The target, a DUF1840 family protein from Gammaproteobacteria, poses a problem of mixed chemistry. Along one helix, leucine, valine and methionine lie among charged and polar side chains, while nearby strands present tyrosine and threonine. A binder must cover the nonpolar surfaces without leaving charges unsatisfied. All structures and outcomes here are computed predictions, plausible but untested by measurement.

Target sequence: MITFTTPSWSALSYLQQSGEQMLQMMNCNTQTYMADSAQTIKKSTGIIPAEDVATAIALLQQRSRLADEVQQQQDDMQHELAELPAELQEEPLPSASTRAFPLLELLQAAHNAQEPVIWQHST

Starting binder, a 78-residue minibinder: SEEEFEEQKKEFQALQDRLDEYLLKALDNKEDKKIIRKLAYLYNKYNKSFDKFLDTGEVDEAFEILMEAIEKVLDELQ

Substitutions always refer to the binder. Each candidate is built from, and compared with, the best design so far, called the incumbent.

## Candidate 1

Applied to the starting design, Y43L is predicted to disfavor binding strongly. Tyr43, on the binder's second helix, rests against target Leu66 and Val70. With leucine, no reliable pose emerges, suggesting that this patch needs the reach or breadth of a ring.

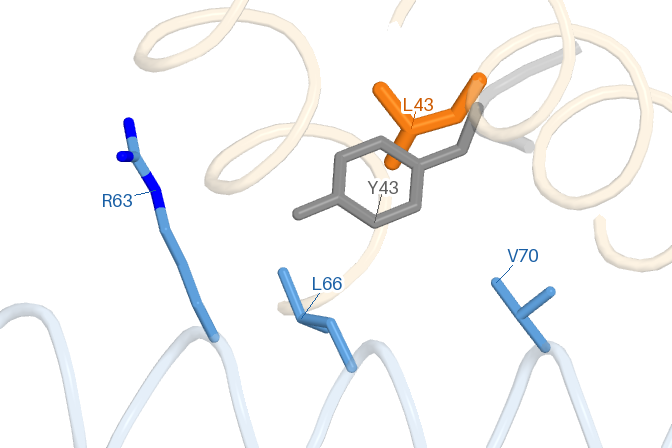
Y43L overlaid on the earlier pose, with the old side chain gray, the new one orange, and target Arg63, Leu66 and Val70 blue. In every panel, a dashed line is a polar contact in that particular model; the text follows the consensus of the predictions, so the two can differ.

## Candidate 2

The expectation is that L27F+D28N+R37I+N44H greatly weakens binding. Binder Asp28 and Arg37 originally form salt bridges with target Arg65 and Glu80, while Leu27 and Asn44 lie against target Glu69 and Val70. Neutralizing those charges may contribute, but the complex is too uncertain to tell.

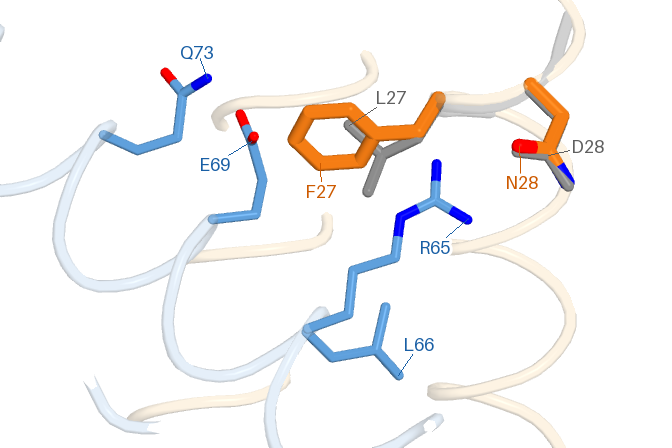
L27F and D28N on the earlier pose, beside target Arg65, Leu66, Glu69 and Gln73.

## Candidate 3

Consider S1E+Q13M+L27R+D28N. It is predicted to hurt binding badly. Methionine cannot reproduce binder Gln13's hydrogen bond to target Asn27, and the charge facing target Arg65 is again removed. Arginine might pair with target Glu69, but no dependable pose supports this.

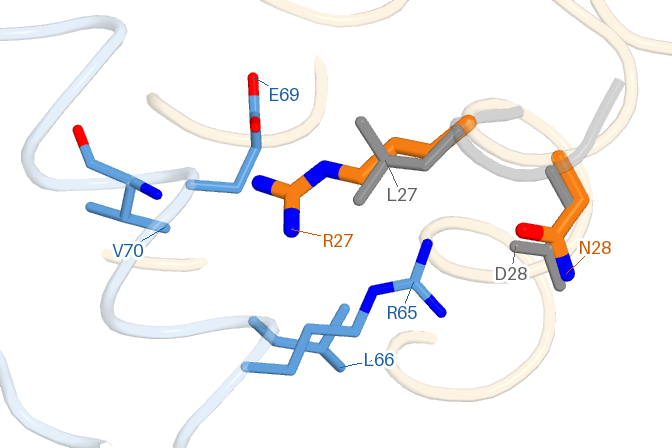
L27R and D28N on the earlier pose, near target Arg65, Leu66, Glu69 and Val70.

## Candidate 4

Applied to the incumbent, E2D+K9R+Q16N is computed to disfavor binding sharply. On the binder's first helix, Glu2, Lys9 and Gln16 meet target Tyr33, Asn29 and Arg63, respectively. The substitutions conserve chemistry but alter reach, which may explain why the pose becomes uncertain.

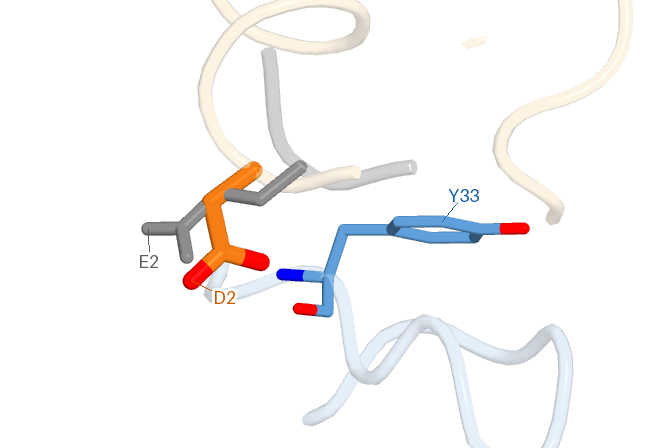
E2D beside target Tyr33.

## Candidate 5

Q16A+L27V+D51E+L54E is expected to weaken binding greatly, and the binder has no clear placement. Alanine cannot hydrogen-bond to target Arg63, and valine offers target Glu69 less surface. Binder Leu54 bonds to target Thr40 through backbone, so glutamate's effect there is harder to infer.

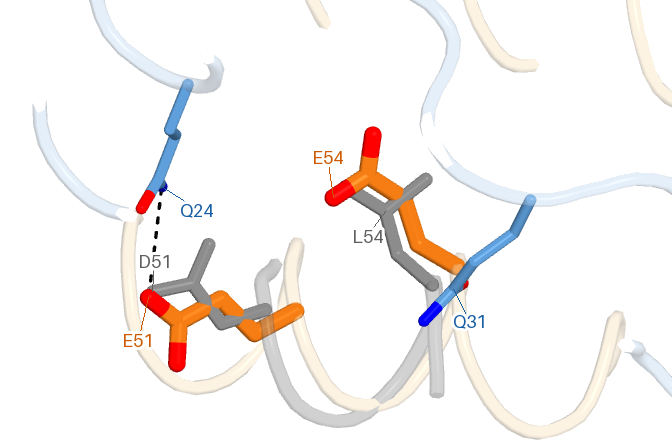
L54E and D51E near target Gln24 and Gln31.

## Candidate 6

Take E2Q+L24E+Y43K+L54A, which is predicted to hurt binding severely. Binder Leu24 and Tyr43 both cover target Leu66. Replacing them with charged residues could make burial of that patch costly, although no trustworthy pose is available.

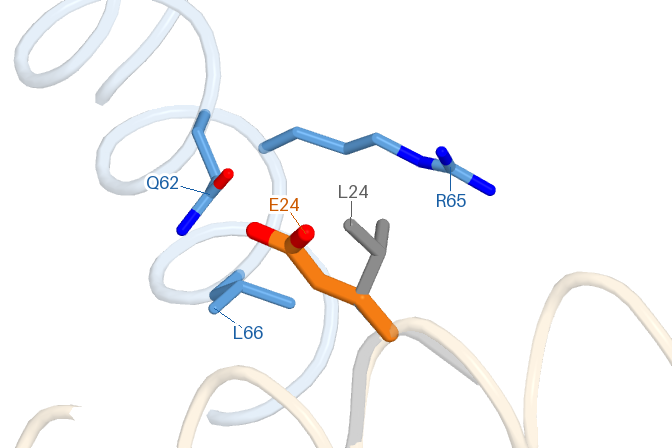
L24E on the earlier pose, facing target Gln62, Arg65 and Leu66.

## Candidate 7

On the incumbent, E2Q+L24K+D28N+A40I strongly disfavors modelled binding, leaving the pose unresolved. Lysine would bring positive charge toward target Arg65 just as binder Asp28 is neutralized. Isoleucine may also crowd the space that binder Ala40 occupies against target Val70 and Gln73.

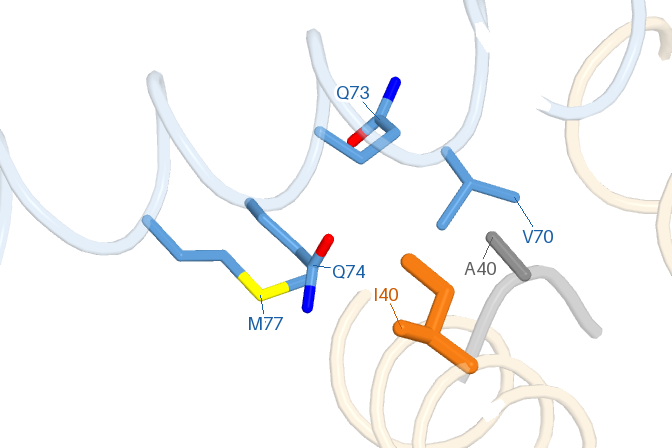
A40I among target Val70, Gln73, Gln74 and Met77.

## Candidate 8

The prediction is that E2M+Q16N+I36E+D55Q weakens binding greatly. Binder Ile36 lies near target Glu69, which could repel a glutamate, and Asp55 hydrogen-bonds to target Gln31 and Thr40. Without a credible new pose, the cause remains open.

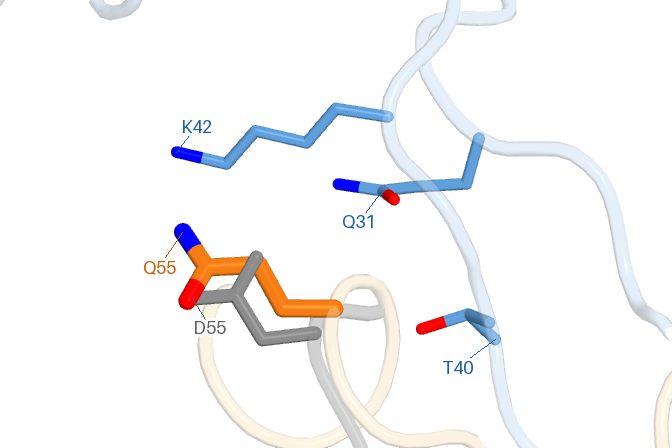
D55Q on the earlier pose, beside target Gln31, Thr40 and Lys42.

## Candidate 9

Now consider E2D+K9R+Q16L. It is predicted to hurt binding badly, again without a settled pose. Leucine cannot hydrogen-bond to target Arg63, but candidate 4 fares similarly with asparagine there, so the shared E2D and K9R are also suspects.

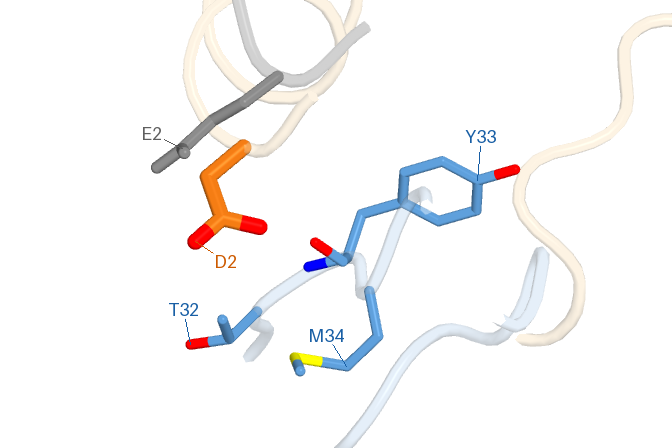
E2D near target Thr32, Tyr33 and Met34.

## Candidate 10

Applied to the incumbent, F5W+D17I+L24R is predicted to disfavor binding. Tryptophan keeps binder Phe5's contacts with target Tyr33 and Thr40 and adds Gln31. Isoleucine gives up the salt bridge to target Arg63. Arginine only grazes target Leu66, whereas binder Leu24 nestles against it, Gln62 and Arg65. That lost packing is a plausible cause.

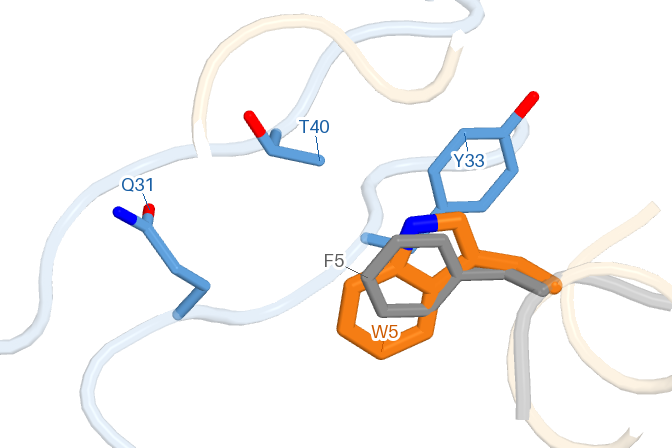
F5W against target Gln31, Tyr33 and Thr40.

## Candidate 11

D20E+Y43F+D51L is expected to weaken binding greatly, with no convincing pose. Binder Asp20 lies against target Leu66 and pairs with Arg63, a fit that the longer glutamate may spoil. Removing binder Tyr43's hydroxyl or Asp51's charge could also matter.

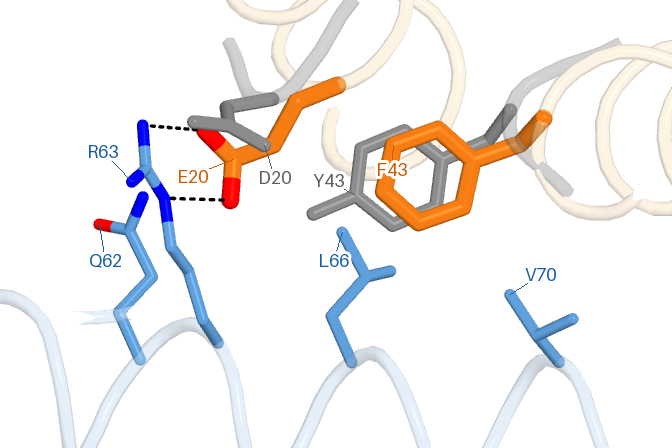
D20E and Y43F near target Gln62, Arg63, Leu66 and Val70.

## Candidate 12

Consider D17A alone. It is predicted to help binding greatly. Alanine surrenders binder Asp17's salt bridge and scarcely reaches target Arg63. However, binder Gln16 now packs against that arginine and Asp20 gains a hydrogen bond to target Gln62, although Gln13 loses its bond to target Asn27.

Binder Asp20 already pairs with target Arg63, so a neighboring acid may be redundant, and alanine suits a helix better. Candidate 10 also removes this acid, but its other substitutions may mask any benefit. D17A is carried forward into the new incumbent.

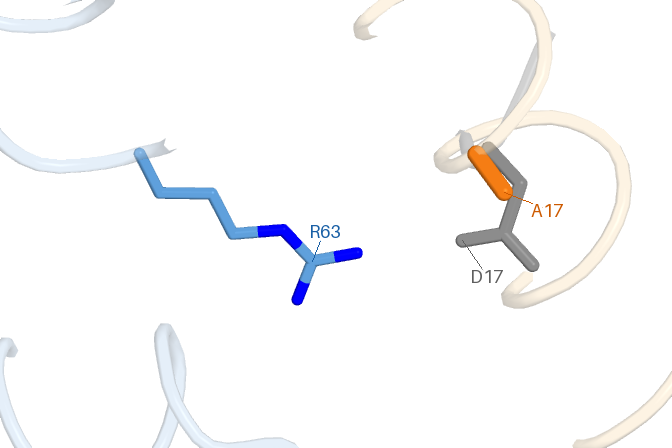
D17A beside target Arg63.

## Candidate 13

Applied to the new incumbent, F5L strongly disfavors predicted binding. Phenylalanine spans target Tyr33 and Thr40, but leucine reaches only Tyr33. The backbone hydrogen bonds from binder Leu54 and Asp55 to target Thr40 also vanish, with Leu54 shifting to target Gln31. A ring probably keeps this end of the interface aligned.

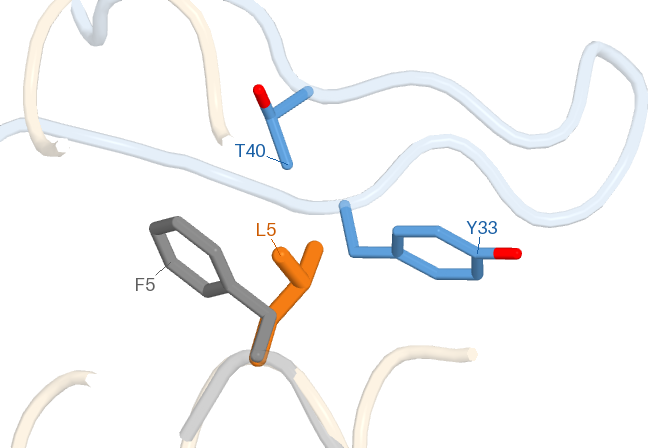
F5L beside target Tyr33 and Thr40.

## Candidate 14

The expectation is that F5V+A17W+D20K+L27K greatly weakens binding. No firm pose results. Valine removes the ring at binder position 5, tryptophan adds bulk near target Arg63, and D20K turns attraction to that arginine into likely repulsion.

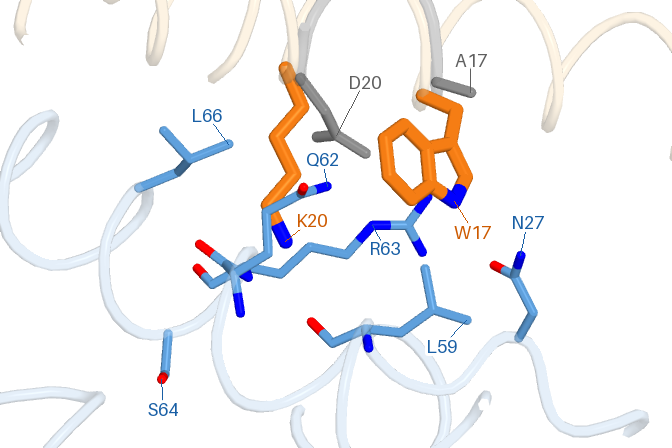
D20K and A17W on the earlier pose, near target Asn27, Gln62, Arg63 and Leu66.

## Candidate 15

Take F5Y+L23F+K52E+I65K, which is predicted to help binding. Tyrosine preserves the packing on target Tyr33 and Thr40. Binder Leu23 touches only target Leu66, whereas phenylalanine extends to Glu69 and Val70. Binder Ile36 now meets target Glu69 and Arg37 hydrogen-bonds to target Gln73, while Asp20's bond to target Gln62 disappears.

Binder positions 52 and 65 make no lasting target contact. Broader coverage by Phe23 is a reasonable explanation, though it is not tested alone. All four substitutions join the incumbent.

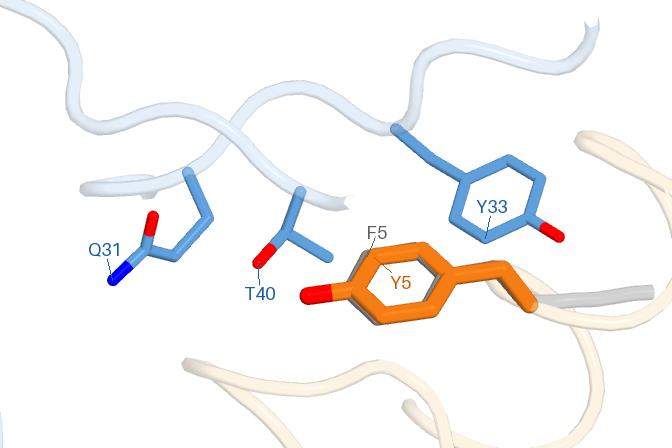
F5Y near target Gln31, Tyr33 and Thr40.

## Candidate 16

On this incumbent, K9L+F23L+Y43F+F50L is computed to disfavor binding strongly. Leucine loses binder Lys9's hydrogen bond to target Asn29, and F23L retreats to target Leu66 alone. Binder Phe43 covers target Leu66 and picks up Val70, while position 50 has no stable contact either way. Binder Gln16 and Asp20 also loosen their hold on target Arg63. Together these losses seem to outweigh the new packing.

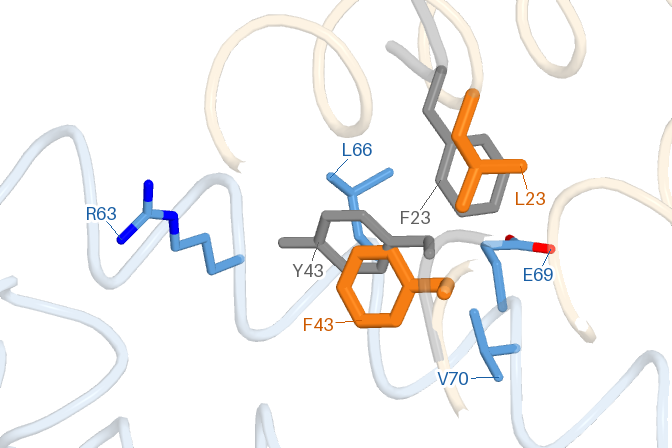
Y43F and F23L around target Arg63, Leu66, Glu69 and Val70.

## Candidate 17

S1Y+D20Y+R37N+L54T is expected to weaken binding severely, and the pose is indeterminate. The substitutions remove the charged partners of target Arg63 and Glu80. Asparagine is probably also too short to span target Gln73, Met77 and Glu80 as binder Arg37 does.

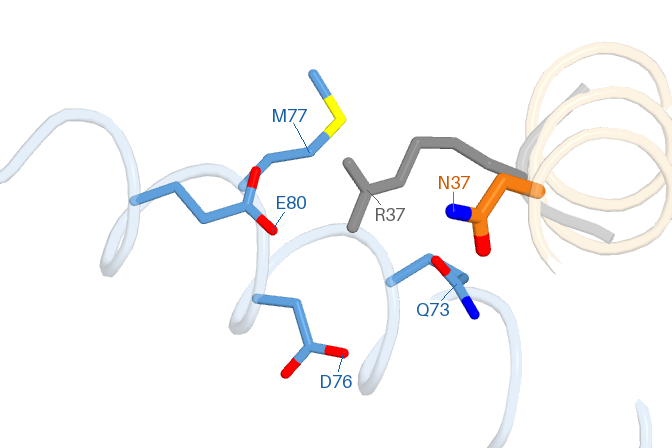
R37N on the earlier pose, facing target Gln73, Asp76, Met77 and Glu80.

## Candidate 18

Consider F12L+E31A+N47V. It is predicted to help binding. Binder positions 12 and 31 make no persistent target contact, and position 47 merely brushes target Gln24 before and after. Binder Ile36 gains packing on target Gln73, while Gln16 loses its hydrogen bond to target Arg63. These contacts do not explain the gain. All three substitutions are kept.

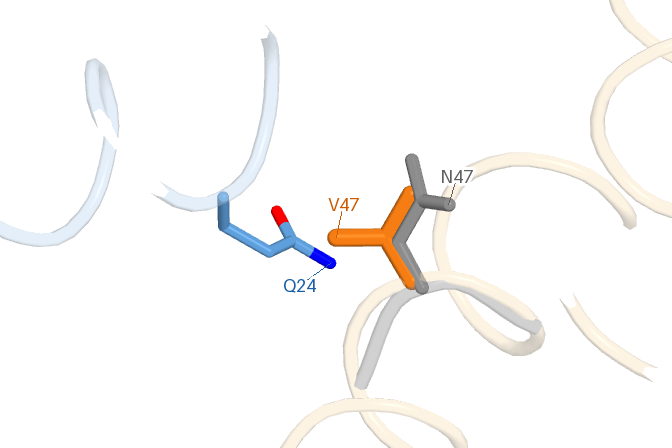
N47V beside target Gln24.

## What the target wants

The best design combines D17A, F5Y+L23F+K52E+I65K and F12L+E31A+N47V. Its modelled interface is confident, and it is predicted to bind far better than the start.

Final sequence: SEEEYEEQKKELQALQARLDEYFLKALDNKADKKIIRKLAYLYNKYVKSFDEFLDTGEVDEAFEKLMEAIEKVLDELQ

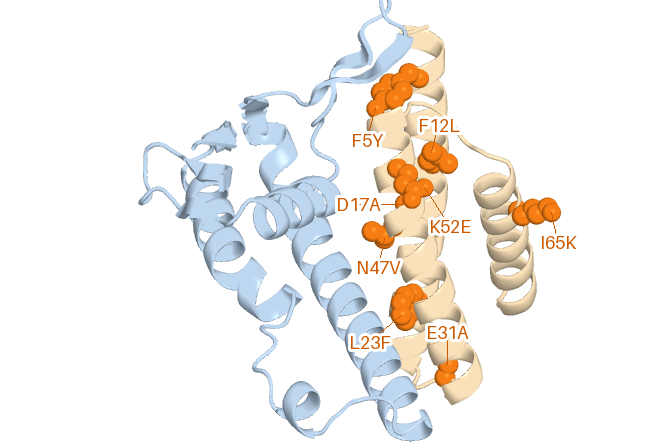
The final complex, with the target pale blue, the binder pale orange and side chains that differ from the start as orange spheres.

The predictions favor a nonpolar center, with binder Phe23, Leu24 and Tyr43 covering target Leu66, and Tyr43 and the small Ala40 against target Val70. At the strands, they favor an aromatic ring at binder position 5 across target Tyr33 and Thr40, with the backbone of binder residues 54 and 55 bonding to that threonine.

Around this center, the favored designs retain binder Asp20, Asp28 and Arg37 opposite target Arg63, Arg65 and Glu80, and binder Lys9 bonded to target Asn29. Binder position 17 does better with alanine than with another acid.

The clearest changes to avoid are leucine at binder positions 5 and 43, each tested alone. Combined substitutions also argue, less directly, against charge at binder position 24 and against disturbing the retained salt bridges.